# Side-chain edits in a minibinder against a bacterial TIGR01741 family protein

The target is a bacterial TIGR01741 family protein: MEKQINEKMTEIVYKVNDMIPVEWDDLYINFEVDRTLSGGINFFFKYDGEYHYFFYIPRDFGVSKSEFFDEHDKLFGKAQELKKVFIDNELSDWSAGVIHLDENNNLSVDFDYAPWLESDFGPSARTSFFQYKYLGKQPANEKELEQFKAMEAFQREHNSN

The starting binder is: MTPLEQLQAILRSSDDDGIDRTAFFVLISLGTKAGRRNARRELQAFLERAEAAGMTDENRNHIRVAKELLDELDS

All structures and binding outcomes described here are computed, and none is measured.

## Arginine 41 to tyrosine

Changing the binder's arginine 41 to tyrosine ranks worse than the starting design, which serves as the reference until a mutant beats it. From helix 3, Arg41 forms a salt bridge with the target's Asp120 and hydrogen bonds to its backbone. Tyrosine makes no steady contact, probably for want of arginine's charge and flexible reach.

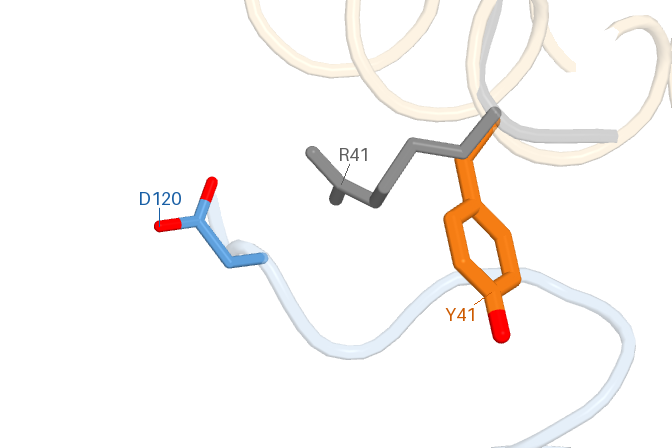
Arginine 41 (gray) to tyrosine (orange), with the target's Asp120 (blue). In every panel, a dashed line is a polar contact in that particular model; the text goes by what most predictions agree on, which may be fewer bonds.

## Leucine 11 to histidine

The calculation strongly disfavors leucine 11 to histidine, in binder helix 1. Leucine lies against the target's Phe55 and Phe69. Histidine keeps Phe69 and a backbone hydrogen bond to target Lys65, but loses Phe55, while binder Arg12 parts from target Ser66. A polar ring seems a poor match for this aromatic patch.

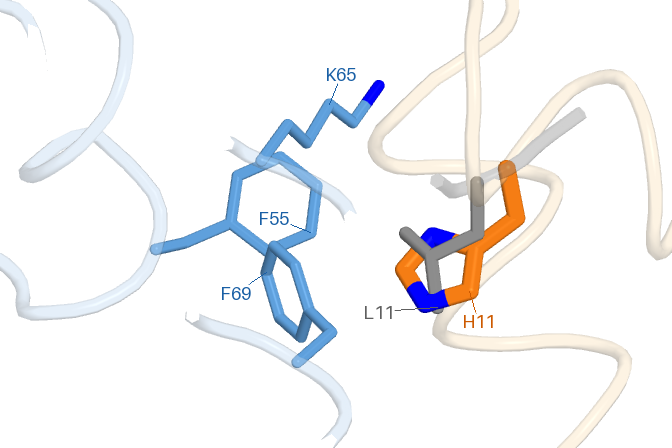
Leucine 11 to histidine, with target Phe55, Lys65 and Phe69.

## Alanine 34 to tyrosine

With alanine 34 changed to tyrosine in helix 3, the binder is far less likely to bind, by the model. Alanine rests against the target's Glu118, where a large ring may not fit. The mutant cannot be placed reliably, so crowding remains a guess.

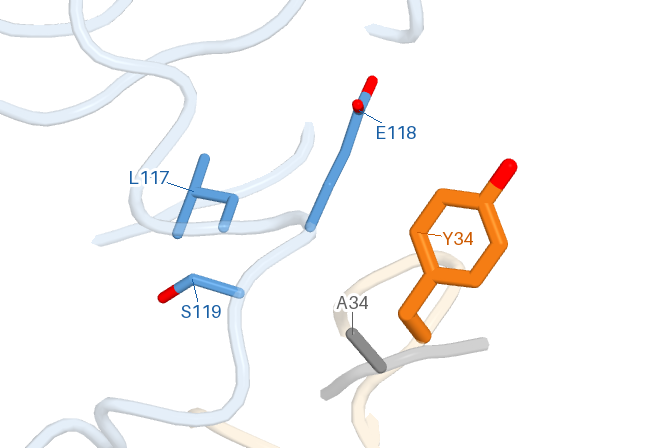
Alanine 34 to tyrosine, with target Leu117, Glu118 and Ser119.

## Arginine 12 to tyrosine

Arginine 12 to tyrosine, in binder helix 1, comes out far behind in the prediction. Arginine touches and hydrogen bonds to the target's Ser66 and Phe69, and forms salt bridges with its Asp70 and Asp73. The mutant's position is uncertain, but losing the positive charge beside these acids is a plausible cause.

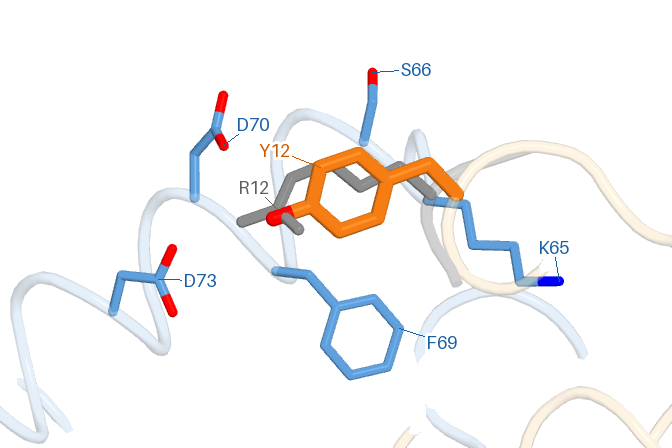
Arginine 12 to tyrosine, with target Ser66, Phe69, Asp70 and Asp73.

## Arginine 21 to glutamate

In binder helix 2, arginine 21 to glutamate is predicted to impair binding. Either residue touches the target's Phe55 and hydrogen bonds to its Tyr56. Elsewhere, binder Ile28 gains target Pro123 and binder Arg12 loses a backbone hydrogen bond to target Ser66. These shifts do not clearly explain the setback.

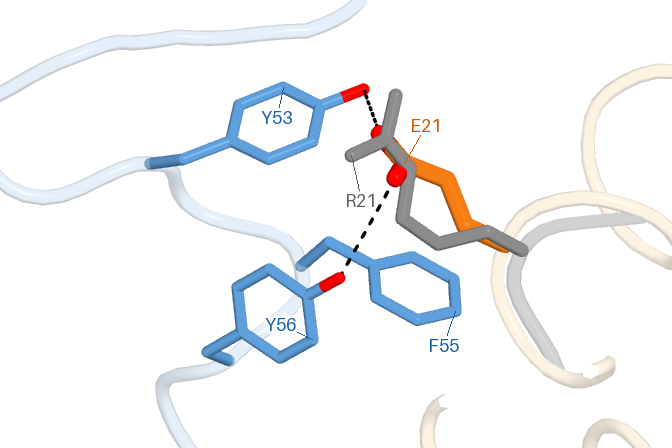
Arginine 21 to glutamate, with target Tyr53, Phe55 and Tyr56.

## Aspartate 20 to alanine

Aspartate 20 to alanine, in binder helix 2, ranks better, and this mutant becomes the reference. Alanine stays against the target's Phe55 but gives up a salt bridge with its Lys65. Binder Leu11 and Arg12 lose backbone hydrogen bonds, while binder Asp17 meets target Tyr56. Holding a carboxylate beside an aromatic ring, partly away from water, may cost more than the salt bridge repays.

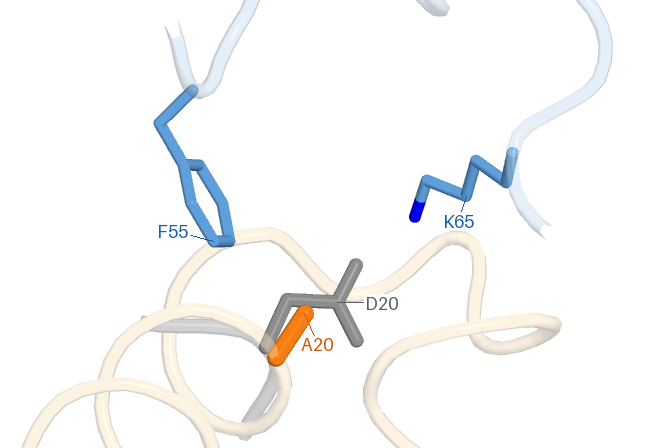
Aspartate 20 to alanine, with target Phe55 and Lys65.

## Asparagine 38 to methionine

Asparagine 38 to methionine, in binder helix 3, is disfavored by the calculation. Methionine still touches the target's Asp120 and Gly122, but lacks the amide that hydrogen bonds to the backbone of target Ser119. Binder Arg41 also loses its polar links to Asp120, suggesting that asparagine helps hold this loop in register.

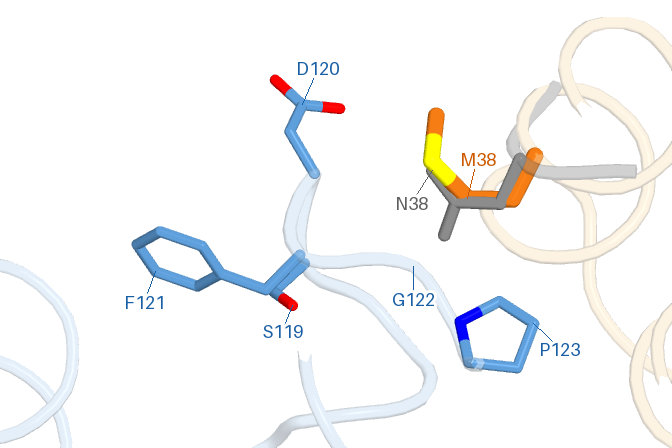
Asparagine 38 to methionine, with target residues Ser119 through Pro123.

## Phenylalanine 25 to asparagine

The prediction is essentially unchanged by phenylalanine 25 to asparagine, in binder helix 2, and the reference keeps phenylalanine. The ring lies on the target's Pro123 and Ser124. Asparagine retains Pro123 and hydrogen bonds to Ser124, while binder Arg21 gains target Tyr53. The new contacts may offset the lost nonpolar surface.

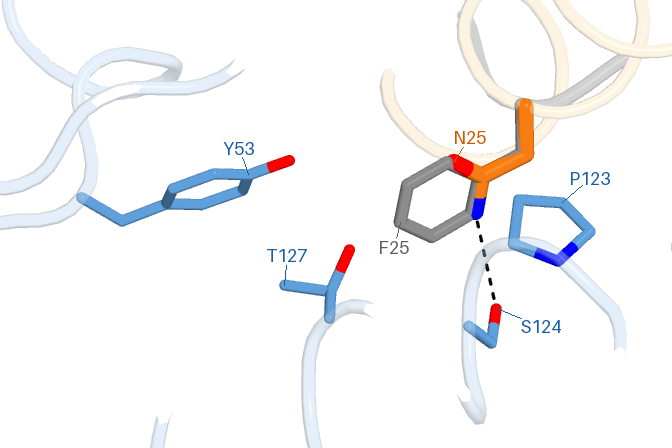
Phenylalanine 25 to asparagine, with target Tyr53, Pro123, Ser124 and Thr127.

## Glutamate 42 to serine

Shortening glutamate 42 to serine, in binder helix 3, ranks worse. Glutamate runs alongside the target's Pro123 and hydrogen bonds to the backbone of its Ser124. Serine has no lasting target contact; although polar, it is probably too short to span the gap.

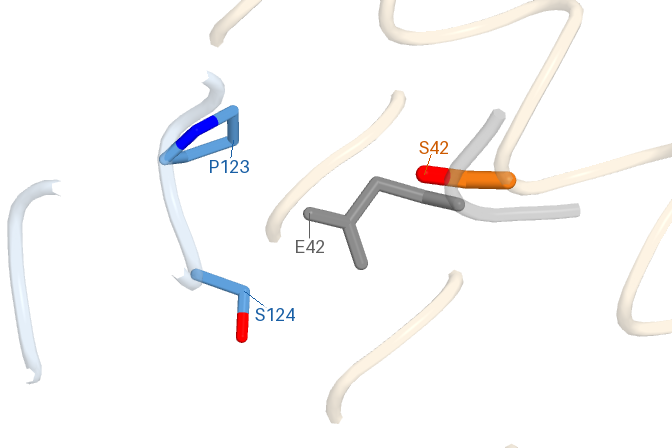
Glutamate 42 to serine, with target Pro123 and Ser124.

## Glutamate 42 to valine

The binder edit glutamate 42 to valine comes out behind in the prediction. Valine loses the target's Pro123 and Ser124, apparently lacking both reach and a side-chain acceptor. Binder Ile28 also leaves target Gly40, and target Asp120 loses its contact with binder Asn38 and its salt bridge with binder Arg41.

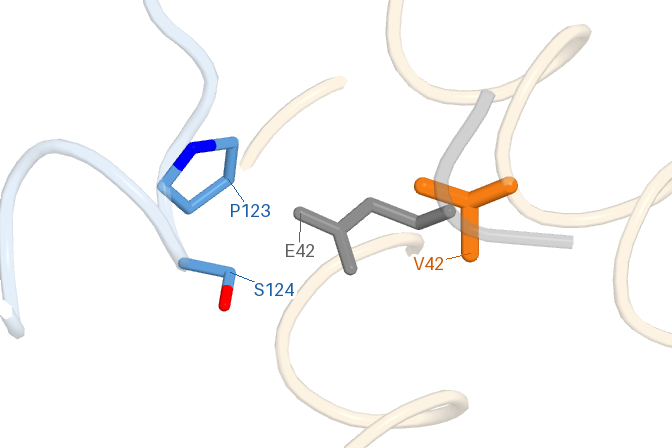
Glutamate 42 to valine, with target Pro123 and Ser124.

## Serine 29 to asparagine

Serine 29 to asparagine, in binder helix 2, is predicted to impair binding severely. Serine only grazes the target's Pro123, whereas asparagine sits against it. The contacts do not account for so large a penalty, though space here may be tight.

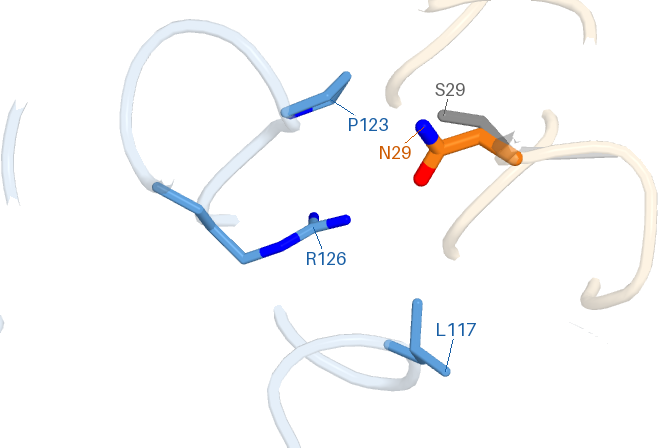
Serine 29 to asparagine, with target Leu117, Pro123 and Arg126.

## Threonine 32 to histidine

Changing threonine 32 to histidine, in a binder loop, makes the design less likely to bind, by the model. Histidine keeps the hydrogen bond to the target's Leu117 backbone, adds another to its Asp34, and touches its Ser38, Leu117 and Glu118. Binder Gly31 also bonds to Ser38, but binder Ile28 leaves target Gly40. Perhaps the added contacts do not repay the burial of polar groups.

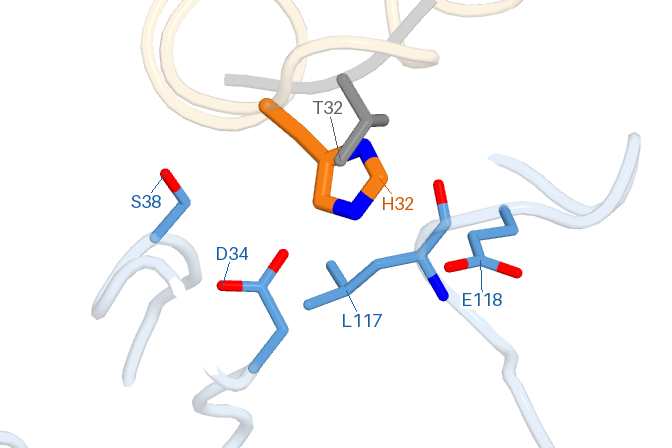
Threonine 32 to histidine, with target Asp34, Ser38, Leu117 and Glu118.

## Proline 3 to tyrosine

The calculation favors proline 3 to tyrosine, in binder helix 1, and the edit joins Ala20 in the reference. Neither residue contacts the target steadily, although binder Glu42 now also leans on target Ser124. Any benefit appears indirect, possibly through the start of the helix.

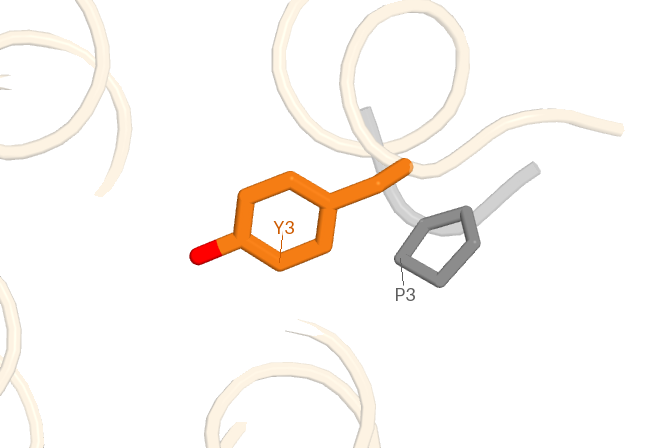
Proline 3 to tyrosine, with no target residue near enough to show.

## Glutamate 42 to asparagine

Glutamate 42 to asparagine in the binder ranks far worse than the reference. Contact with the target's Pro123 and Ser124 disappears. Binder Thr32 settles against target Leu117, but the hydrogen bond of binder Asn38 and the salt bridge of binder Arg41 are lost. As with serine and valine, insufficient reach is a likely cause.

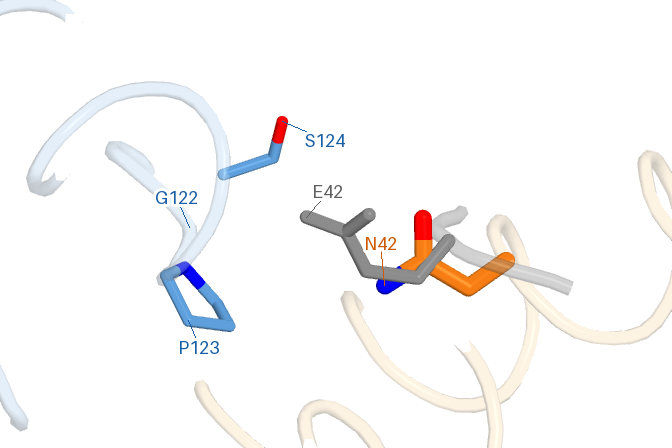
Glutamate 42 to asparagine, with target Gly122, Pro123 and Ser124.

## Asparagine 38 to tyrosine

Enlarging the binder's asparagine 38 to tyrosine is predicted to impair binding. The ring meets the target's Gly122 and Pro123, abandoning its Ser119 and Asp120. Binder Arg41 loses its salt bridge, and binder Glu42 its hold on Pro123 and the target's Ser124 backbone. Together with methionine, this suggests that a compact amide suits the site better than bulk.

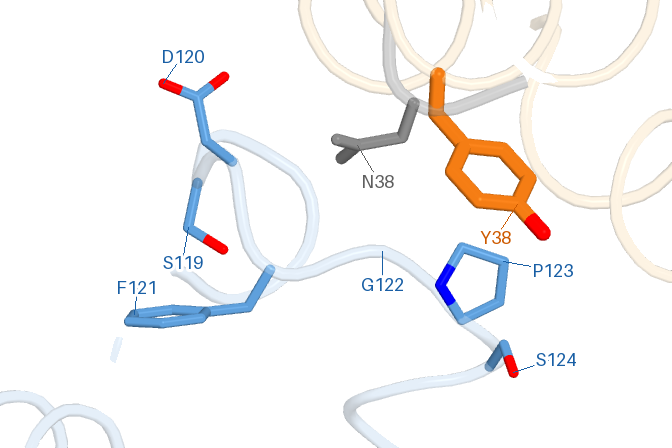
Asparagine 38 to tyrosine, with target residues Ser119 through Ser124.

## Arginine 21 to glutamate, alongside Tyr3 and Ala20

Made in the current reference, arginine 21 to glutamate ranks about the same and is not kept. Contacts with the target's Phe55 and Tyr56 again persist. Binder Gly31, Arg41 and Glu42 gain interactions, while binder Ile28 loses target Gly40. The cost of this charge reversal seems to depend on the rest of the binder.

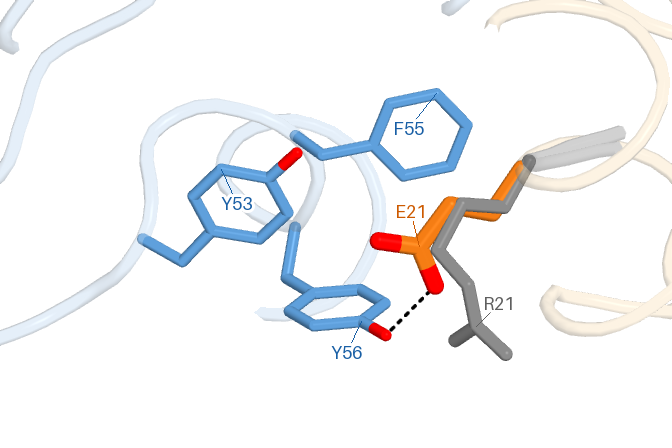
Arginine 21 to glutamate, with target Tyr53, Phe55 and Tyr56.

## Asparagine 59 to alanine

Asparagine 59 to alanine, in binder helix 4, comes out ahead in the prediction and is kept. Neither side chain engages the target steadily, so direct contacts offer no explanation. Alanine's greater preference for helices may steady the fold.

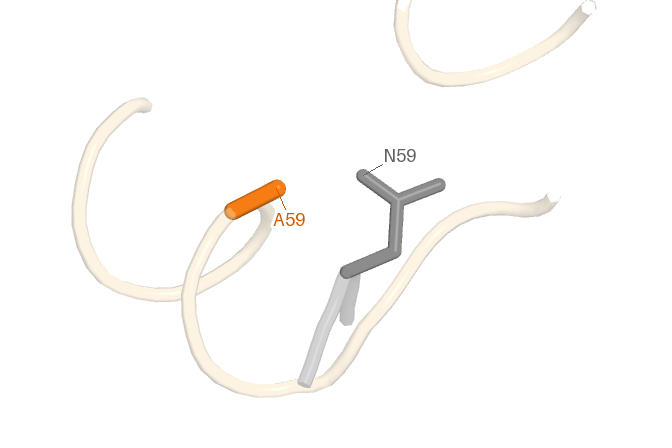
Asparagine 59 to alanine, with the old binder overlaid on the new pose and no target residue near enough to show.

## The resulting design

The best design combines proline 3 to tyrosine, aspartate 20 to alanine and asparagine 59 to alanine, and ranks far better than the start.

Its sequence is: MTYLEQLQAILRSSDDDGIARTAFFVLISLGTKAGRRNARRELQAFLERAEAAGMTDEARNHIRVAKELLDELDS

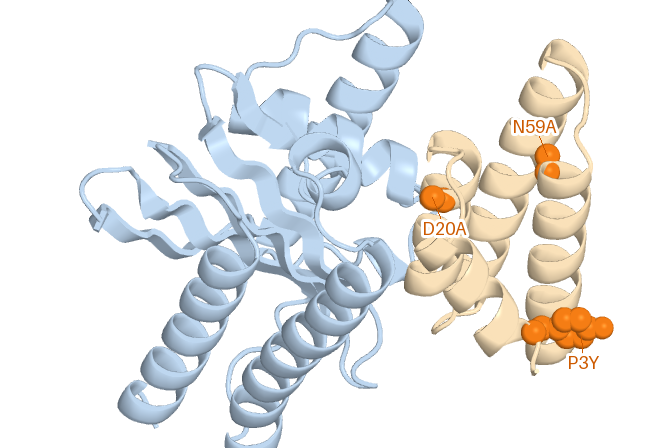
The final complex, with the target pale blue, the binder pale orange and the edited side chains as orange spheres.

## What the target wants from a binder

Around the target's Phe55, the predictions favor nonpolar binder side chains: Leu11 over histidine and Ala20 over aspartate, alongside the untested Phe24. Charged residues border this patch. Binder Arg12, strongly preferred to tyrosine, pairs with target Asp70 and Asp73, and in the final model binder Asp17 pairs with target Arg59.

Along the target's Leu117 to Ser124 stretch, the predictions favor polar groups of suitable length to meet the backbone: the binder's small Thr32, compact Asn38, and long Arg41 and Glu42. In the final design Arg41 keeps that hydrogen bond without its salt bridge. Binder position 25 accepts either phenylalanine or asparagine, while Tyr3 and Ala59 are favored away from the interface.

The calculations argue against enlarging binder Ser29, Thr32, Ala34 or Asn38, against shortening Glu42, and against trading Arg12 or Arg41 for tyrosine. Reversing the charge of Arg21 is neutral at best. They appear to reward suitable size and polarity more than added contacts.